The target was a bacterial Pleckstrin homology domain-containing protein from Bacillota.

Target sequence: MIDFKDSRFIITDKKSNTNVHKNIQAMLNDEERVVEFYVSEKFPVPSEILFTTKRIIICTYEDPELPIFSFLPYSKFIAFSVKNFNQDELENELELYSYYINKMSFEFPGRYDLSLIAKLIGNAIG

Starting nanobody, numbered sequentially along the chain: EVQLVESGGGVVQPGGSLRLSCVASRITKPLYLMAWYRQTPGNQRDWLATITFYDIKFYADSVKGRFTVSRDNAKNTVYLQMNSLRPEDTALYYCRDLDDGYWGQGTLVTVSS

A model of the two together, with the target as the first chain:
């Protein structure tokens, strides 16, 4: 089981946030919506990563027969930083800081605009 | 109750290729996590590959590079493309719904010279 401390997820693809599987929808709060949906195909483990209106939901496949769902409320982070070039040849990066995890980072292909995620996290933190 | 039906098995020479299909029916929701297994006489079913609804793919070391799993969510179908087949790939091949644990009936693949 991944502990997220000093973790780094390398995003490889983006999926539609309007075709969210019923198994995932069943775990959302009534008013909660998936805003951005990403895939990390390899690093640190294959993962599905959902940024919702309230939290990050990460499905990790350390065991490809038995995924683990982790729920990381935005309100439990103390700070974040965003590098958002929004250009194909440059990497974008989101870093989230908390007392117990220390740092959690997400690296995105530069074509992915992080402005909406930054707004969601910023609204929740402060 | 989910019903899974495998097809595409048959007899092929070493080095050949086959494409297996697994069609899911009697479903109330799209299947999330689907896997392929195979079984030889006297042995447990061996996991081969898993594919998620979002196209993340996993392979056992024994088939990596030779087998490719894929899916068509509109058709509720999962595929296993098997290339560079060897006699030791001879087995009964099963798909499995990992969400609820249902198995298909199996399709026989025979690789013989």
């Amino acid at each position: 089981m991944i502990d997220f401390k000093d973790s780094r997820f390398i995003i490889t693809d983006k999926k539609s946030n309007t075709n969210v599987h019923k198994n995932i929808q069943a775990m959302l709060n009534d008013e909660e919506r998936v805003v951005e949906f990403y895939v990390s195909e390899k690093f640190p483990v294959p993962s599905e990563i959902l940024f919702t209106t309230k939290r990050i939901i990460i499905c990790t496949y350390e065991d490809p027969e038995l995924p683990i769902f982790s729920f990381l409320p935005y309100s439990k982070f103390i700070a974040f930083s965003v590098k958002n070039f929004n250009q194909d040849e440059l990497e974008n990066e989101l870093e989230l800081y908390s007392y117990y995890i220390n740092k959690m980072s997400f690296e995105f292909p530069g074509r992915y605009d992080l402005s909406l995620i930054a707004k969601l996290i910023g609204n929740a933190i402060g | 109750e989910v019903q899974l039906v495998e097809s595409g098995g048959g007899v092929v020479q070493p080095g050949g290729s086959l494409r297996l299909s697994c069609v899911a029916s009697r479903i109330t929701k799209p299947l999330y996590l689907m896997a392929w297994y195979r079984q030889t006489p006297g042995n447990q079913r061996d996991w081969l590959a898993t594919i998620t609804f979002y196209d993340i793919k996993f392979y056992a070391d024994s088939v990596k590079g030779r087998f490719t799993v894929s899916r068509d969510n509109a058709k509720n179908t999962v595929y296993l493309q098997m290339n560079s087949l060897r006699p030791e790939d001879t087995a009964l091949y099963y798909c499995r719904d990992l969400d609820d644990g249902y198995w298909g009936q199996g399709t026989l693949v025979t690789v013989s010279s």

All structures and binding effects here were predictions from computer-modelled interfaces, and none was measured.

## Step 1: T50Y and Y54M

In the binder's CDR2, Thr50 lay against target Pro64 and hydrogen-bonded to its backbone. Binder Tyr54 touched target Lys15, His21, Ile24, Phe37 and Glu48, and bonded to Lys15 and the backbone of Asn19 and His21. With both swapped, predicted binding was weaker, and the starting design remained the running best. No reliable pose emerged. A bulky ring at 50 may have crowded the proline, but the swaps could not be judged separately.

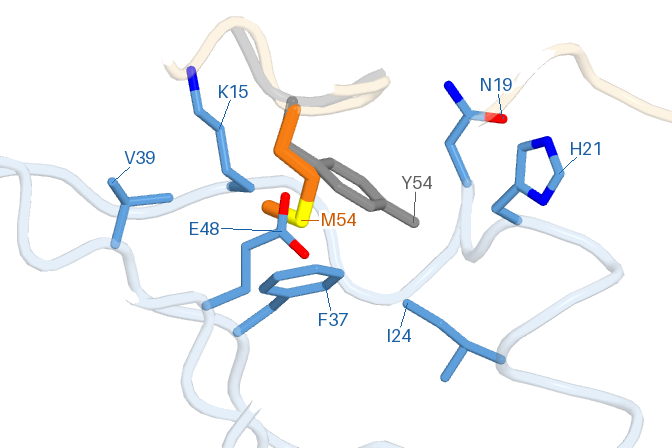
Y54M laid onto the earlier pose near target Lys15, His21, Phe37 and Glu48, with the old side chain gray, the new one orange and target residues blue. Here and below, any dashes link polar atoms that lie close in one sampled model; some don't hold up in repeat predictions, and the text doesn't count them.

## Step 2: F53Y

Binder Phe53, in CDR2, rested on target Asn19 and His21. The modelled interaction got stronger with tyrosine, and the swap entered the running best. Tyr53 still lay against His21 but formed no new hydrogen bond, so the contacts left the gain unexplained. A hydroxyl may simply have suited these polar surroundings.

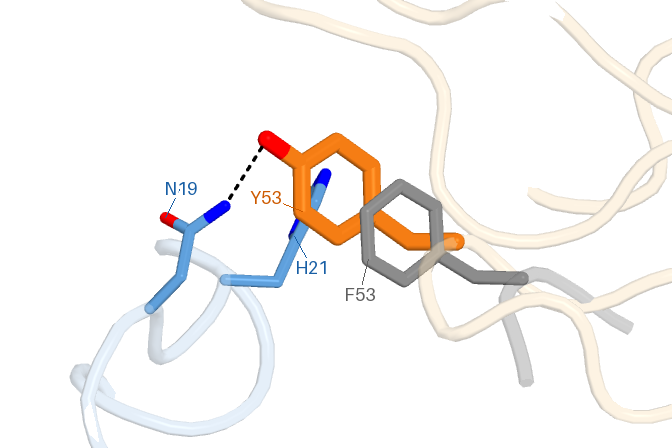
F53Y beside target Asn19 and His21.

## Step 3: Y32S

The binder's CDR1 residue Tyr32 leaned on target His21 and Ile24 and hydrogen-bonded to Glu48. Serine was strongly disfavored by the calculation and was dropped. The variant could not be placed with confidence. In this arrangement, serine was probably too short to replace the ring's packing or reach the glutamate.

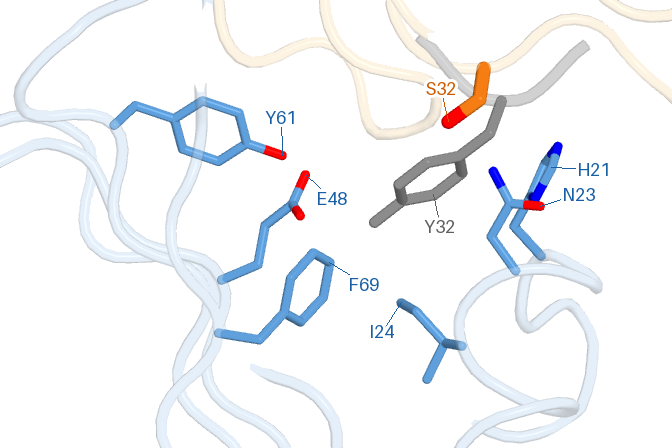
Y32S with target His21, Ile24, Glu48 and Tyr61.

## Step 4: Y54E and L98Y

Binder Tyr54 bonded to the backbone of target Asn19 and His21 and touched Ile24 and Phe37, while Leu98 in CDR3 met target Glu65. Predicted binding became much weaker, and neither swap was kept. The model found no dependable pose. A carboxylate beside greasy side chains would be costly to strip of water, although Tyr98 might have shared the blame.

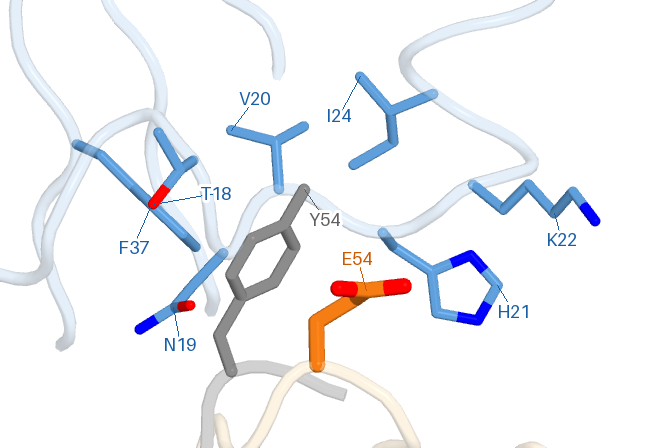
Y54E among target Asn19, His21, Ile24 and Phe37.

## Step 5: F58L

Binder Phe58, in CDR2, sat against target Pro46 and Tyr61. Leucine made the modelled interaction much stronger and joined Tyr53 in the running best. Leu58 held both contacts and also reached Pro64, while binder Ile56 picked up target Pro46, Ser47 and Tyr61. The smaller hydrophobic side chain seemed to let this stretch of CDR2 settle closer.

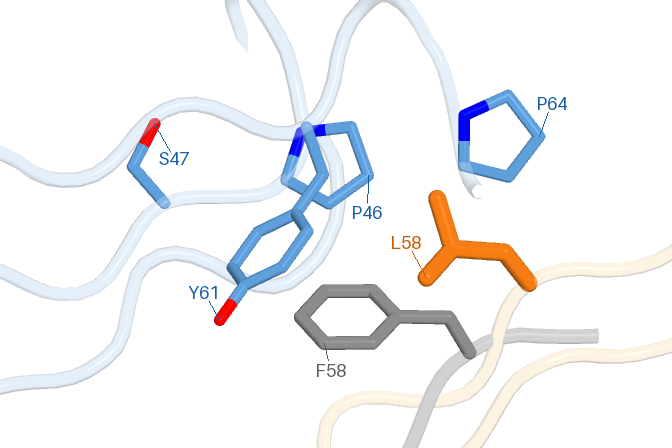
F58L with target Pro46, Ser47, Tyr61 and Pro64.

## Step 6: D55E

Asp55, in the binder's CDR2, only grazed target Lys15. The calculation disfavored glutamate, so aspartate stayed. Glu55 made no lasting contact with the target, and its extra length bought no salt bridge. So small a change in contacts did not explain the loss.

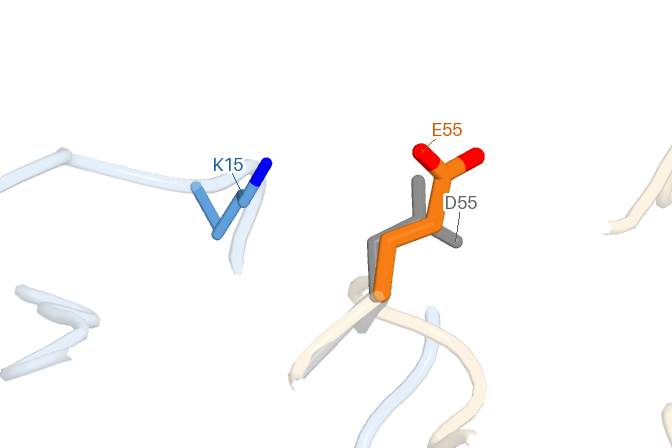
D55E near target Lys15.

## Step 7: Y32D

Binder Tyr32 lay on target His21 and Ile24, with hydrogen bonds to Glu48 and Tyr61. Predicted binding was weaker with aspartate, which was set aside. Asp32 retained only the His21 contact. It presumably lacked the reach for the other partners, and its charge was a poor match for Glu48.

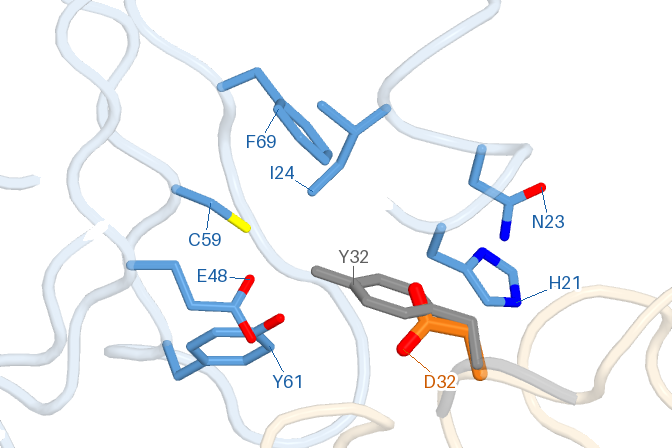
Y32D with target His21, Ile24, Glu48 and Tyr61.

## Step 8: Y53R and I56L

Binder Tyr53 touched target His21, and Ile56 nestled among target Val39, Pro46, Ser47, Glu48 and Tyr61. The modelled interaction got weaker, leaving the running best unchanged. Both new residues kept those partners, Leu56 added Glu41, and binder Thr52 came against Glu48. However, binder Tyr32 lost target Ile24, and binder Thr50 stopped packing against Pro64. Either swap might have unsettled these neighbors.

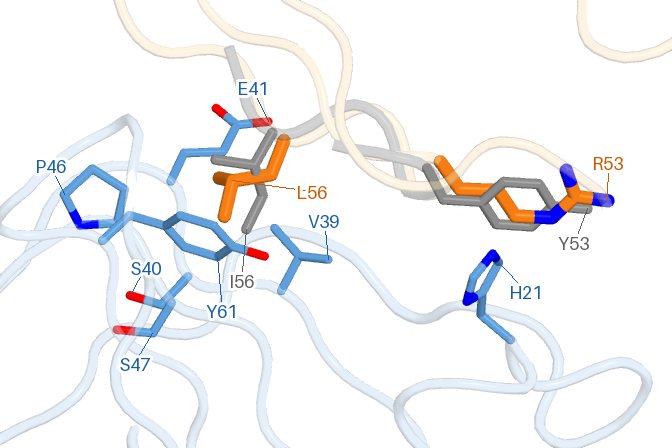
I56L and Y53R with target His21, Val39, Glu41, Pro46 and Tyr61.

## Step 9: Y54R and I56Y

Binder Tyr54 spanned target Lys15, His21, Ile24, Phe37 and Glu48, and Ile56 filled the adjoining site by Val39 and Pro46. The pair was heavily disfavored by the calculation and discarded. No trustworthy pose was found. Arginine would have brought positive charge near Lys15, and tyrosine may have overfilled the isoleucine's site, but neither was tested alone.

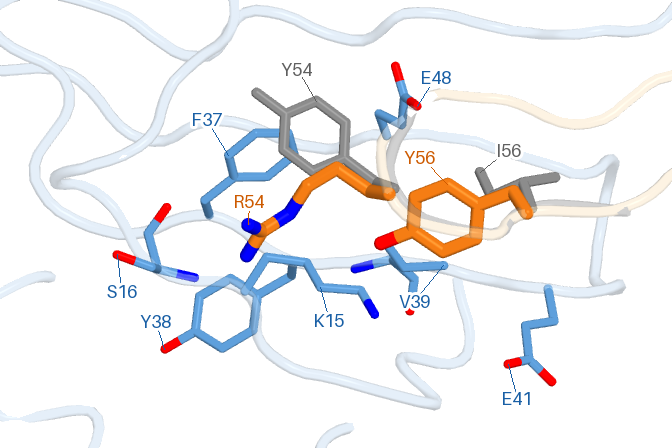
Y54R and I56Y laid onto the earlier pose near target Lys15, Phe37, Val39 and Glu48.

## Step 10: K29Q and Y54M

Lys29, in the binder's CDR1, brushed target Lys22 and Asn23. Binder Tyr54 still covered the patch around target Phe37 and bonded to the backbone of Asn19 and His21. Predicted binding was stronger, and both swaps went into the running best.

The pose shifted. Gln29 lay against Lys22, while Met54 touched Lys15, Phe37, Val39 and Glu48 and bonded to Glu48 through its own backbone. Binder Tyr32 gave up target Ile24 and its Glu48 bond for Lys22 and a bond to the Val20 backbone. Binder Tyr53 reached Glu48, and binder Pro30 lost its bond to His21.

Glutamine may have relieved repulsion between lysines, and flexible methionine may have fitted the hydrophobic patch, but the credit could not be divided. The result also pointed to T50Y as the trouble in step 1, although the background differed.

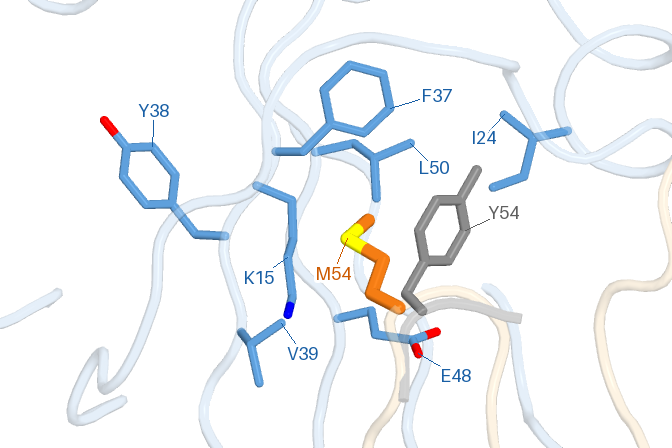
Y54M with target Lys15, Phe37, Val39 and Glu48.

## Step 11: L58I and L98F

Binder Leu58 contacted target Pro46, Tyr61 and Pro64, and Leu98 contacted Glu65. The modelled interaction became far weaker, and both leucines were retained. The replacements touched the same partners, so local contacts offered little explanation. Farther away, binder Gln29 and Pro30 gained contacts around target His21, while Tyr32 lost target Val20 and Lys22 and Tyr53 stopped packing against Glu48. A change of shape at either position may have tilted the binder.

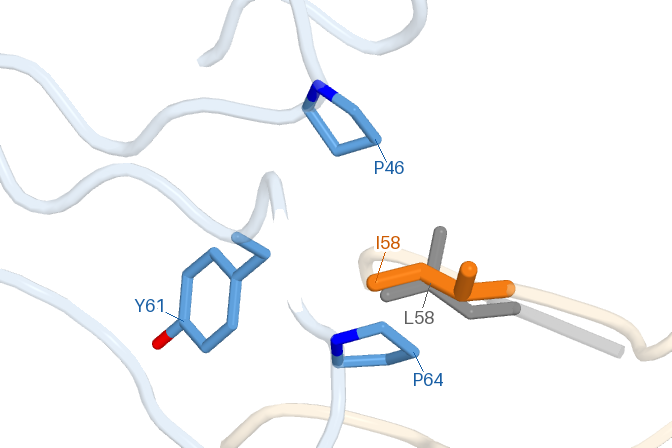
L58I with target Pro46, Tyr61 and Pro64.

## Step 12: T52K

Binder Thr52, in CDR2, hydrogen-bonded to target Glu48 and lay against Tyr61. Lysine was strongly disfavored by the calculation and not carried forward. The model gave no convincing pose. Although its charge complemented Glu48, lysine was probably too long for a spot suited to a short hydrogen-bond donor.

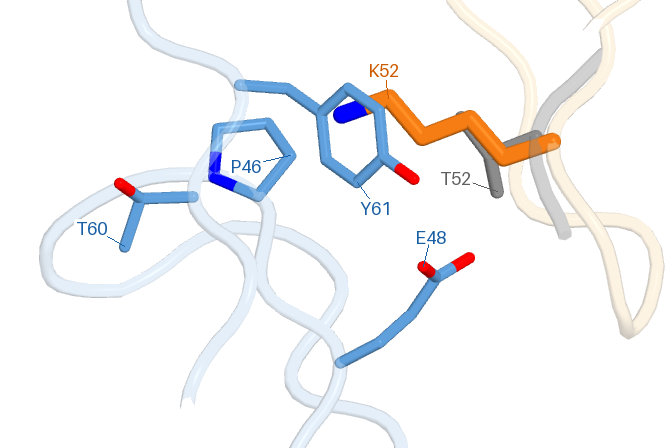
T52K laid onto the earlier pose near target Glu48 and Tyr61.

## Step 13: R96V

Arg96, in the binder's CDR3, made only glancing contact with target Glu65. With valine, predicted binding was much weaker, so arginine stayed. Val96 had no steady partner. Binder Gln29 and Tyr32 left target Lys22, Tyr32 traded its Val20 bond for one to Glu48, and binder Tyr53 bonded to Asn19. Arginine may have offered longer-range attraction to Glu65 or supported the CDR3 loop, since its direct contact could hardly explain the loss.

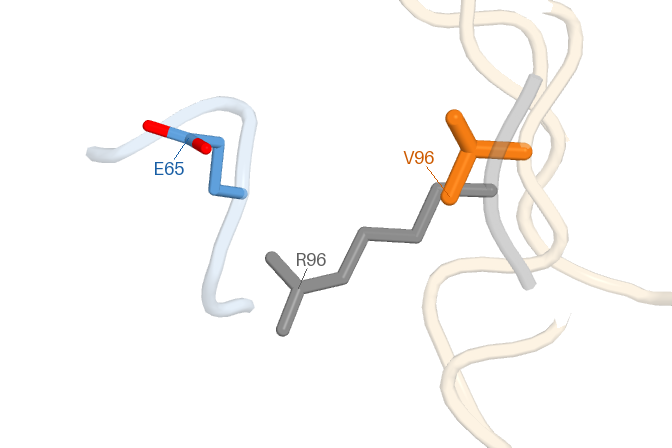
R96V near target Glu65.

## Step 14: Y32A and Y53S

Binder Tyr32 touched target His21 and Lys22 and bonded to the Val20 backbone. Binder Tyr53 lay across Val20, His21 and Glu48, bonding to Glu48 and the backbone of Asn19 and His21. Predicted binding was about the same, and the running best stood.

Ala32 only skimmed the target, but Ser53 bonded to Glu48 and, through its backbone, to Thr18. Binder Leu31, Leu33 and Asp100 gained contacts with target Asn19, His21 and Lys22 respectively, while Gln29 lost Lys22. This rearrangement apparently offset the missing rings, so a large residue at 32 was not always needed.

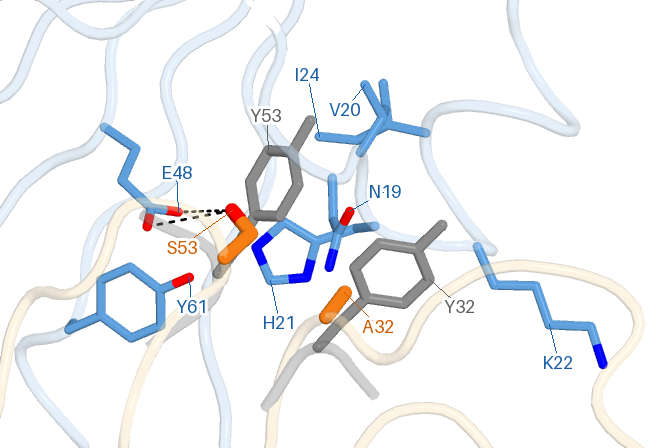
Y53S and Y32A with target Asn19, Val20, His21, Lys22 and Glu48.

## Step 15: I56E

Binder Ile56 was lodged against target Val39, Pro46, Ser47 and Glu48. Glutamate made the modelled interaction much weaker and was rejected. No pose could be assigned with confidence. The swap probably sacrificed hydrophobic packing while setting a negative charge beside Glu48.

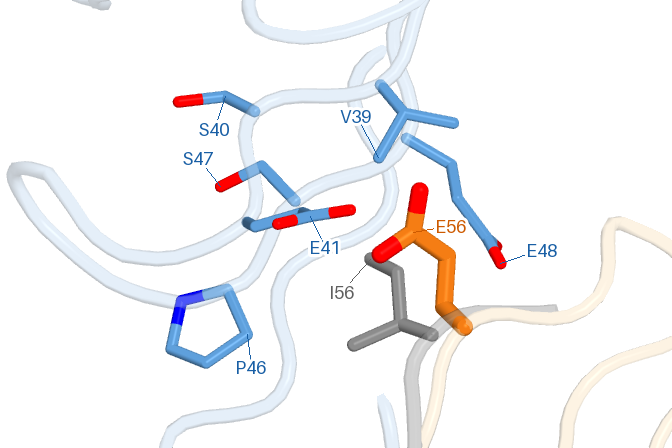
I56E laid onto the earlier pose near target Val39, Pro46, Ser47 and Glu48.

## Step 16: T52I

Binder Thr52 offered a hydrogen bond to target Glu48 while touching Tyr61. The calculation strongly disfavored isoleucine, and threonine remained. The pose was too uncertain to interpret. Isoleucine kept threonine's branching but added bulk and lacked the hydroxyl. Together with step 12, this suggested a need for a small polar residue.

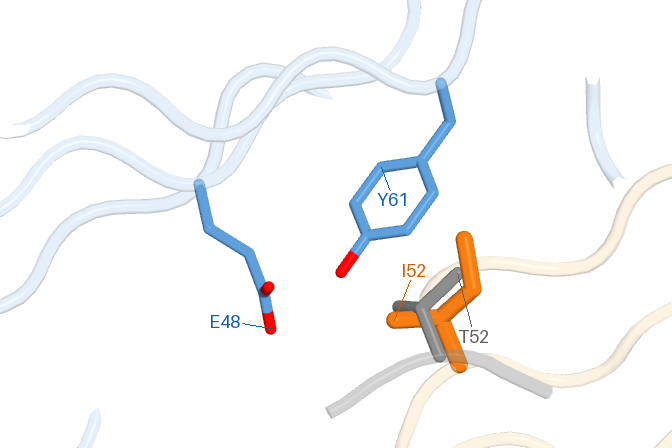
T52I beside target Glu48 and Tyr61.

## Step 17: I56T

Binder Ile56 bridged target Val39 and Pro46 alongside Ser47 and Glu48. Predicted binding was far weaker with threonine, so the running best kept isoleucine. Thr56 bonded to Glu48 but lost the other partners. Binder Tyr32 also switched to Glu48, and both it and Gln29 left target Lys22. The new hydrogen bond apparently could not repay the lost nonpolar packing.

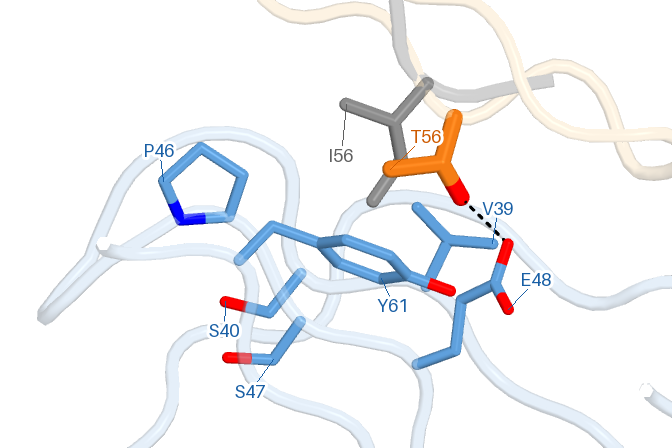
I56T with target Val39, Pro46, Ser47 and Glu48.

## Step 18: Y32F and D99N

Binder Tyr32 bonded to the target's Val20 backbone and touched His21 and Lys22, while Asp99 in CDR3 bonded to His21. The modelled interaction was essentially unchanged, and neither swap was adopted. Phe32 lay on His21 and Ile24, and Asn99 bonded to Asn23. Binder Gln29 gained a bond to the Lys22 backbone, Tyr53 shifted its packing from Glu48 to Ile24, and Asp100 lost its salt bridge with Lys22. Gains and losses seemed to cancel.

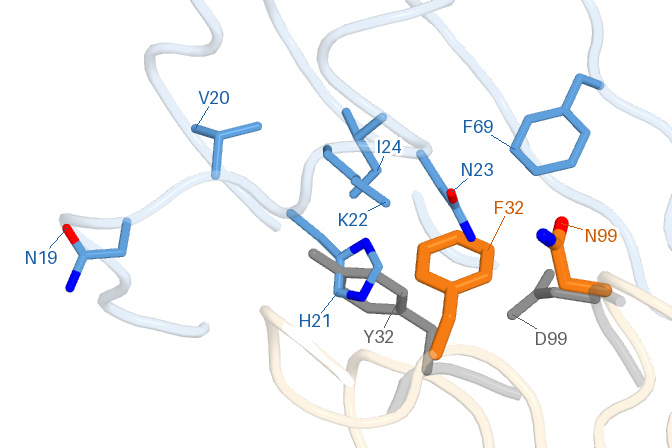
Y32F and D99N with target Val20, His21, Lys22, Asn23 and Ile24.

## The resulting design

The best design overall carried K29Q, F53Y, Y54M and F58L. Its predicted binding was much stronger than that of the start, with a confidently modelled interface.

Final sequence: EVQLVESGGGVVQPGGSLRLSCVASRITQPLYLMAWYRQTPGNQRDWLATITYMDIKLYADSVKGRFTVSRDNAKNTVYLQMNSLRPEDTALYYCRDLDDGYWGQGTLVTVSS

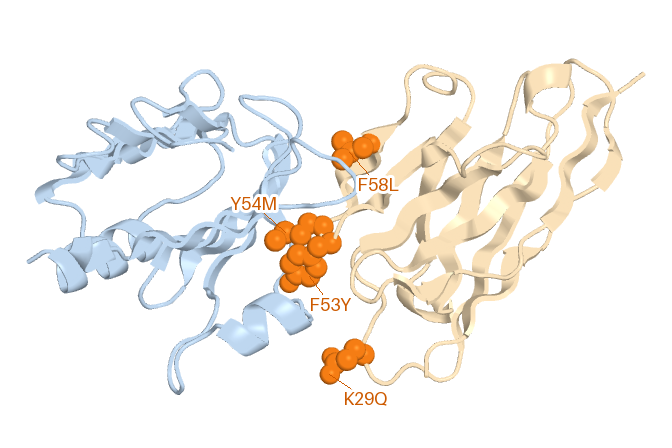
The whole final complex, with the target pale blue, the binder pale orange and side chains differing from the start as orange spheres.

## What the target wanted

The predictions favored a closely fitted CDR2. They preferred small, polar threonine at binder position 52, bonded to target Glu48, and hydrophobic isoleucine at 56, against Val39 and Pro46. Leucine at 58 suited the patch of Pro46, Tyr61 and Pro64 better than phenylalanine. Tyrosine was favored over phenylalanine at 53, and methionine at 54, by target Phe37 and Val39, was favored together with glutamine at 29.

Around target His21 and Lys22, the calculation accepted several arrangements. Binder Tyr32 served well, and its replacements broke even only alongside a second swap. Binder Arg96 was worth keeping near target Glu65, which framework Tyr37 and Trp47 also contacted.

The predictions argued against lysine or isoleucine at 52, polar or acidic residues at 56, lone serine or aspartate swaps at 32, glutamate at 55 and valine at 96. Charged residues at 54, aromatic ones at 50, 56 or 98, and isoleucine at 58 appeared only in disfavored pairs, making those cautions less certain.